Student: The target is a DUF2187 domain-containing protein from Bacillales, with this sequence: MKNLFKMNSSVTIDEFVVIRITGPYTLLKLGPDYAAVRSGDHVIEATGEDLIVETLSEELAVFSFEAISTVSMKEVKDGQGAYDS

The starting binder is an antibody Fv: VH: EVQLVESGGGLVQPGGSLRLSCVASGLTFNYHLMSWVRQAPGKGLEWVSAIRRKSGYAYYSDSVKGRFTISRDSSMNTLYLQMDSLRVEDTAVYFCARSEPPPGKVTLLKGLEFNYWGQGTLVTVSS VL: QSVVTQPPSVSAAPGQKVTISCSGGSFNVGNGDVSWYQQLPGTAPKLLIYDNDERPSGIPDRFSGSKSGTSATLDITGLQTGDEADYYCGTWDSSLNAYVFGGGTKLTVL

Where do they meet?

Tutor: The heavy-chain loops sit on target strands where hydrophobic Val17, Val18, Leu30, Ile52 and Val53 lie among acidic residues, including Glu49, Asp50, Glu54 and Glu66. No light-chain residue makes steady contact. Numbering is sequential along each chain. All structures and outcomes here come from scoring predicted interfaces, not from measurement.

Student: What happens with heavy-chain Arg52 to His?

Tutor: Arg52 forms a salt bridge with target Glu66, lies against Ile52, and hydrogen-bonds to the Ser64 side chain and the Asp50 and Ser64 backbones. The variant scores far below the baseline, the best design so far. It has no reliable pose, probably because histidine lacks arginine's reach and dependable charge.

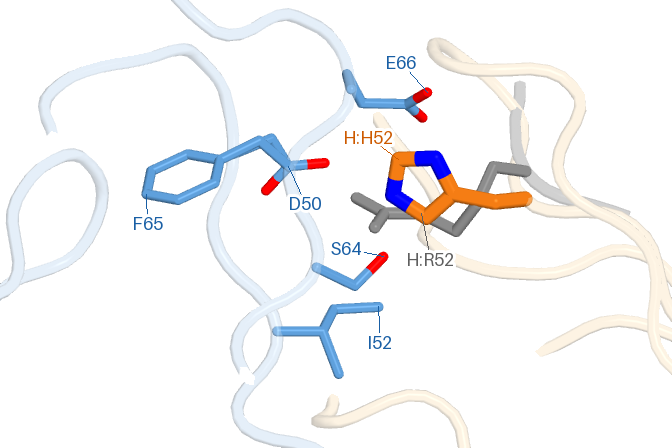
Heavy-chain Arg52 to His, overlaid on the baseline pose, with the old side chain gray, the new one orange, and target residues including Asp50, Ser64 and Glu66 blue. The close-ups each come from a single predicted structure, whose polar contacts are dashed; only those that persist from model to model count as bonds in the text.

Student: And heavy-chain Arg52 to Tyr?

Tutor: The same network around target Glu66 is at stake. This too is far inferior by the score, and its placement is uncertain. Tyrosine is large and can hydrogen-bond, but apparently cannot replace a charged group that donates in several directions.

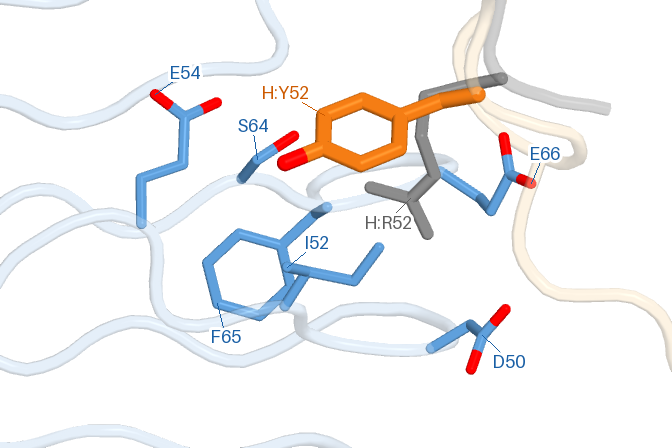
Heavy-chain Arg52 to Tyr, overlaid on the baseline pose near target Asp50, Ser64 and Glu66.

Student: What about heavy-chain Ala58 to Thr?

Tutor: Ala58 has no consistent contact with the target. The substitution scores far below the baseline and yields no convincing complex. Contacts do not explain this; a branched side chain might disturb the loop's shape.

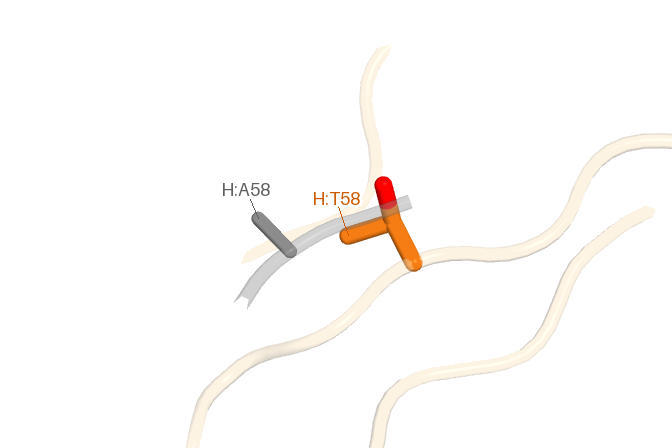
Heavy-chain Ala58 to Thr, with no target residue near enough to draw.

Student: How does heavy-chain Ser55 to Asp fare?

Tutor: Ser55 nestles against target Val17 and Glu66, and its backbone hydrogen-bonds to Glu66. By the score, aspartate is far inferior. No dependable pose emerges, plausibly because the new negative charge repels Glu66.

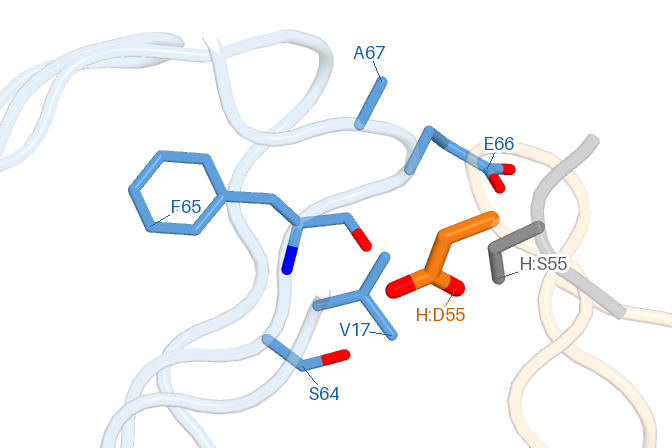
Heavy-chain Ser55 to Asp, overlaid on the baseline pose near target Val17 and Glu66.

Student: What does heavy-chain Lys54 to Leu do?

Tutor: Lys54 rests against target Glu49 and Glu66, with a salt bridge to the former and a backbone hydrogen bond to the latter. Leucine scores below the baseline. Its contacts are uncertain, but a neutral side chain cannot keep the salt bridge, which is the likely cost.

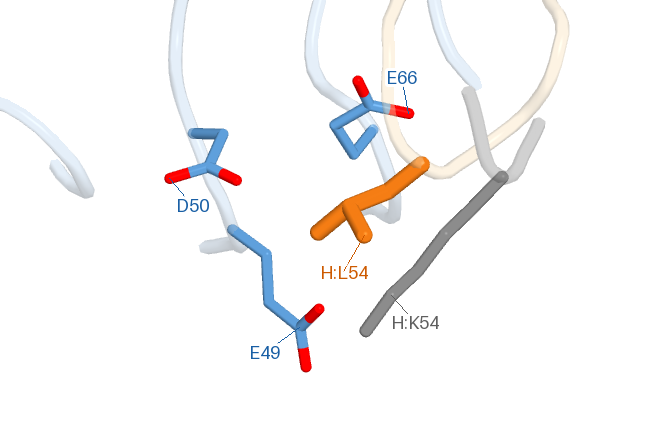
Heavy-chain Lys54 to Leu, with target Glu49, Asp50 and Glu66.

Student: And heavy-chain Lys54 to Arg?

Tutor: This replaces the same partner of target Glu49 and Glu66, and it scores about level with the baseline. Arginine keeps both the salt bridge and the backbone hydrogen bond, suggesting that either positive side chain serves. The starting design remains the baseline.

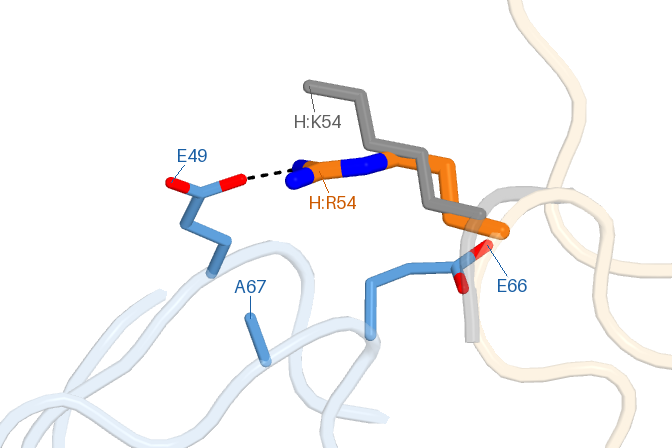
Heavy-chain Lys54 to Arg, with target Glu49 and Glu66.

Student: What comes of heavy-chain Leu108 to Phe?

Tutor: Leu108, in the third heavy-chain binding loop, touches target Val53. Phenylalanine scores far above the baseline and is carried forward. The ring keeps Val53 and also reaches target Leu30, so it probably buries more of this hydrophobic patch.

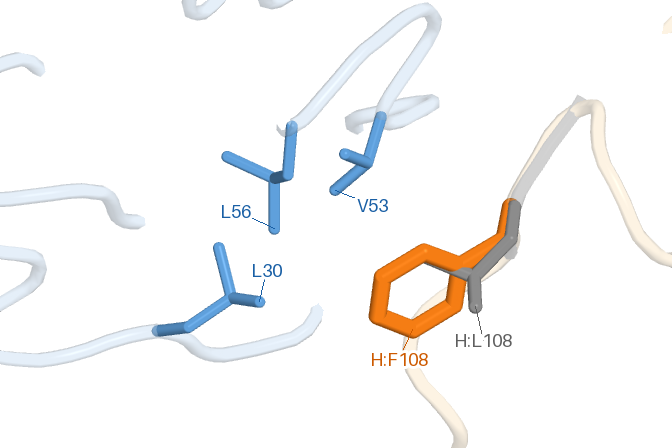
Heavy-chain Leu108 to Phe, with target Leu30, Val53 and Leu56.

Student: What if heavy-chain Lys54 to Arg comes with Leu109 to Tyr?

Tutor: Lys54 pairs with target Glu49 and touches Glu66. Leu109 lies against target Ile52 and Glu54, and hydrogen-bonds backbone to backbone with Val53. The pair is far inferior by the score, with no trustworthy pose. Since Arg54 alone makes little difference in the earlier trial, suspicion falls on Tyr109, perhaps too bulky beside the paired backbones.

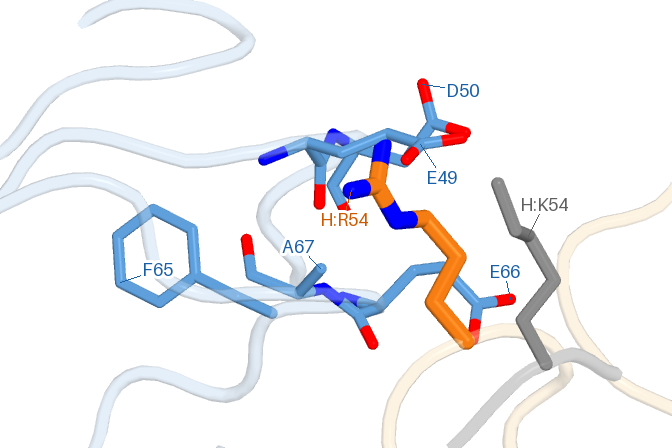
Heavy-chain Lys54 to Arg, overlaid on the baseline pose near target Glu49, Asp50 and Glu66.

Student: How about heavy-chain Ser55 to Thr?

Tutor: Serine sits against target Val17 and Glu66, bonding to Glu66 through its backbone. Threonine scores below the baseline. Those contacts persist, and heavy-chain Phe108 even gains one with target Leu56, so the contacts leave the drop unexplained. The extra methyl group may fit awkwardly.

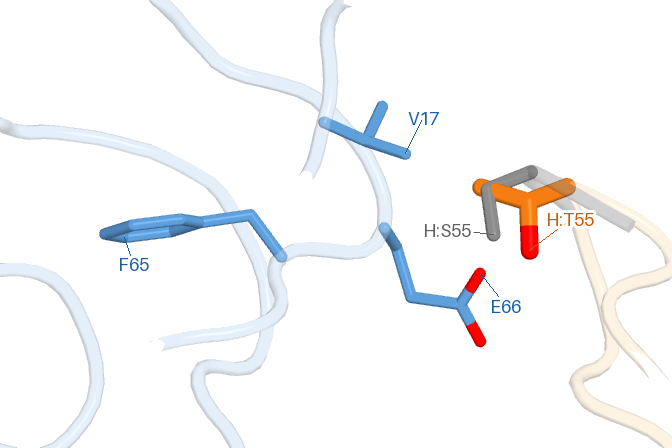
Heavy-chain Ser55 to Thr, with target Val17, Phe65 and Glu66.

Student: What happens with heavy-chain Leu109 to Arg?

Tutor: Leucine touches target Ile52 and Glu54 beside its backbone bond to Val53. This trial scores far below the baseline, and the binder cannot be placed with confidence. Although Glu54 offers an opposite charge, this result and the tyrosine variant suggest that the position suits a compact hydrophobic side chain.

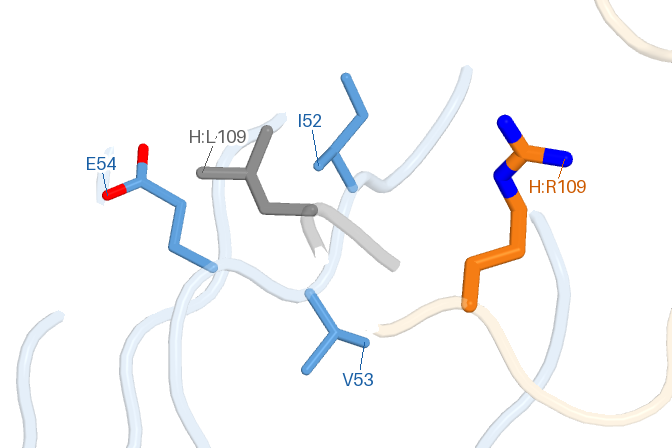
Heavy-chain Leu109 to Arg, overlaid on the baseline pose near target Ile52, Val53 and Glu54.

Student: And heavy-chain Pro101 to Arg?

Tutor: Pro101 makes no lasting target contact. Arginine is superior by the score and joins Phe108 in the baseline. It forms a salt bridge with target Asp50 and hydrogen-bonds to the backbones of target Pro32 and Leu51. Reaching that acid likely helps, though removing proline may also let the loop adjust.

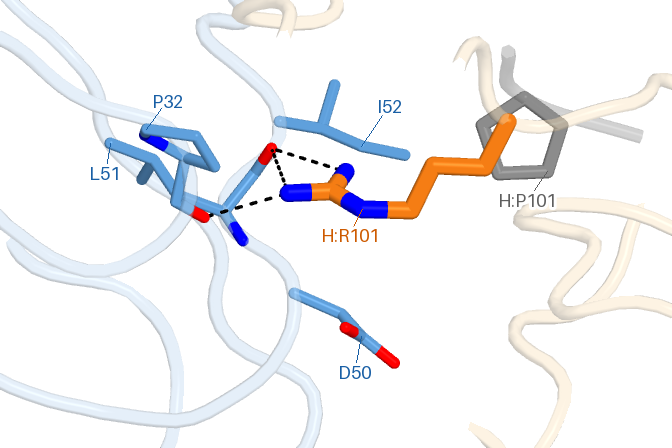
Heavy-chain Pro101 to Arg, with target Pro32, Asp50 and Leu51.

Student: What does heavy-chain His32 to Trp do?

Tutor: His32 leans on target Ile52. The score is essentially unchanged, so histidine stays. Tryptophan touches the same residue, while heavy-chain Arg52 loses its hydrogen bond to the target's Ser64 backbone. The larger ring seems to offer no net advantage.

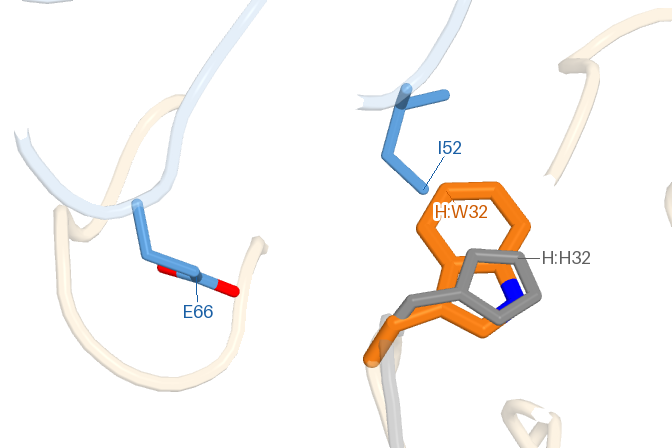
Heavy-chain His32 to Trp, with target Ile52 and Glu66.

Student: How do heavy-chain Tyr57 to Phe and Phe108 to Trp fare together?

Tutor: Tyr57 covers target Glu15, Val17 and Val18, and Phe108 covers target Leu30 and Val53. The pair roughly ties with the baseline, and neither is kept. Both new rings retain those contacts and Trp108 adds target Leu56, while heavy-chain Arg52 again loses its bond to the Ser64 backbone. Both substitutions may be tolerated, or their effects may cancel.

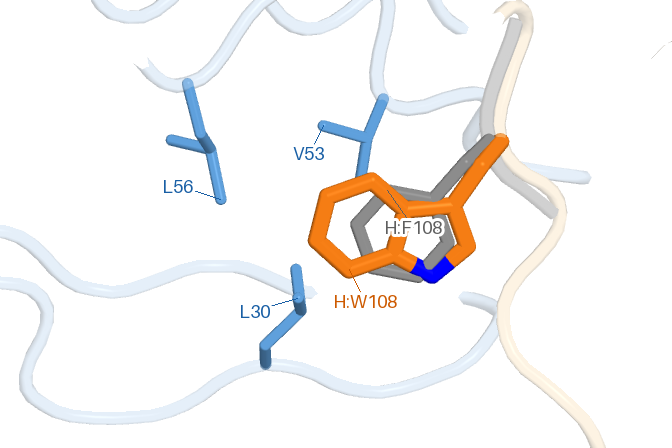
Heavy-chain Phe108 to Trp, with target Leu30, Val53 and Leu56.

Student: What about heavy-chain Tyr57 to Arg with Leu109 to Ile?

Tutor: Tyr57 still lies over target Glu15, Val17 and Val18. In this baseline, Leu109 touches target Glu54 and bonds to the Val53 backbone. The combination scores above the baseline, and both are carried forward. Arg57 keeps Val18 and forms a salt bridge with Glu54, although it approaches the like charge of target Arg20. Ile109 retains leucine's contacts and restores packing against target Ile52. The salt bridge, the packing or both could account for the gain.

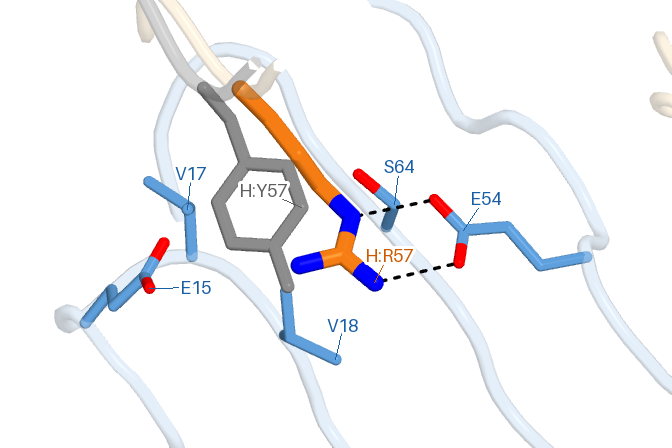
Heavy-chain Tyr57 to Arg, with target Glu15, Val17, Val18 and Glu54.

Student: What comes of heavy-chain Thr107 to Ser with Phe108 to Met?

Tutor: Thr107 touches target Ile52 and pairs its backbone with that of Val53, while Phe108 spans target Leu30 and Val53. This variant is inferior by the score. Ser107 keeps the backbone bond but loses Ile52, and Met108 only grazes target Leu30, Ile52, Val53 and Leu56. Looser packing is the likely cause, though the trial cannot divide it between the substitutions.

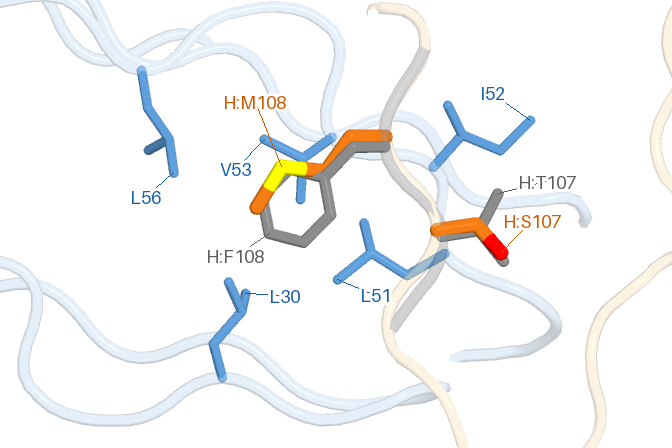
Heavy-chain Thr107 to Ser and Phe108 to Met, with target Leu30, Ile52, Val53 and Leu56.

Student: And heavy-chain Arg57 to Lys with Phe108 to Val?

Tutor: Arg57 touches target Val18 and pairs with Glu54 near Arg20; Phe108 rests on target Leu30 and Val53. Together the substitutions score far below the baseline. Lys57 keeps Val18 but pairs with target Glu15 instead, and Val108 reaches only Val53. Losing Leu30 fits the earlier difference between leucine and phenylalanine, but the shifted salt bridge may matter too.

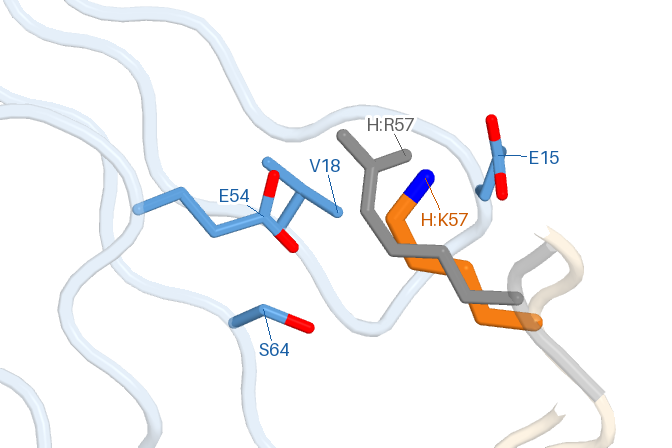
Heavy-chain Arg57 to Lys, with target Glu15, Val18 and Glu54.

Student: Which design is best overall?

Tutor: The one with heavy-chain Tyr57 to Arg, Pro101 to Arg, Leu108 to Phe and Leu109 to Ile. It scores far above the start and has a confidently predicted interface. Its sequence is: VH: EVQLVESGGGLVQPGGSLRLSCVASGLTFNYHLMSWVRQAPGKGLEWVSAIRRKSGRAYYSDSVKGRFTISRDSSMNTLYLQMDSLRVEDTAVYFCARSERPPGKVTFIKGLEFNYWGQGTLVTVSS VL: QSVVTQPPSVSAAPGQKVTISCSGGSFNVGNGDVSWYQQLPGTAPKLLIYDNDERPSGIPDRFSGSKSGTSATLDITGLQTGDEADYYCGTWDSSLNAYVFGGGTKLTVL

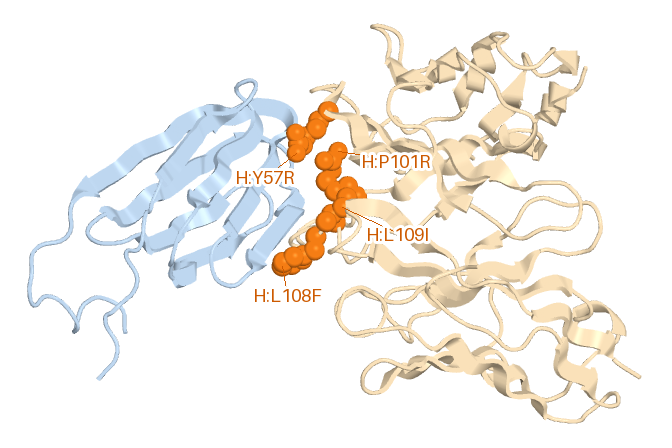
The whole final complex, with the target pale blue, the binder pale orange, and heavy-chain Arg57, Arg101, Phe108 and Ile109 as orange spheres.

Student: So what does this target want from a binder?

Tutor: The predictions favor positive side chains facing its acids. Heavy-chain Arg52 pairs with target Glu66, Arg53 with Glu49 and Asp50, lysine or arginine at 54 with Glu49, Arg57 with Glu54, and Arg101 with Asp50.

They also favor close packing around target Val53, whose backbone bonds to those of heavy-chain Thr107 and Ile109. Heavy-chain position 108 does best with an aromatic ring that reaches target Leu30, and 109 with isoleucine or leucine.

In the heavy chain, they disfavor histidine or tyrosine at 52, losing the charge at 54, aspartate or threonine in place of the small Ser55, and arginine or probably tyrosine at 109. They also disfavor threonine at 58, a reminder that a residue can matter without steadily touching the target.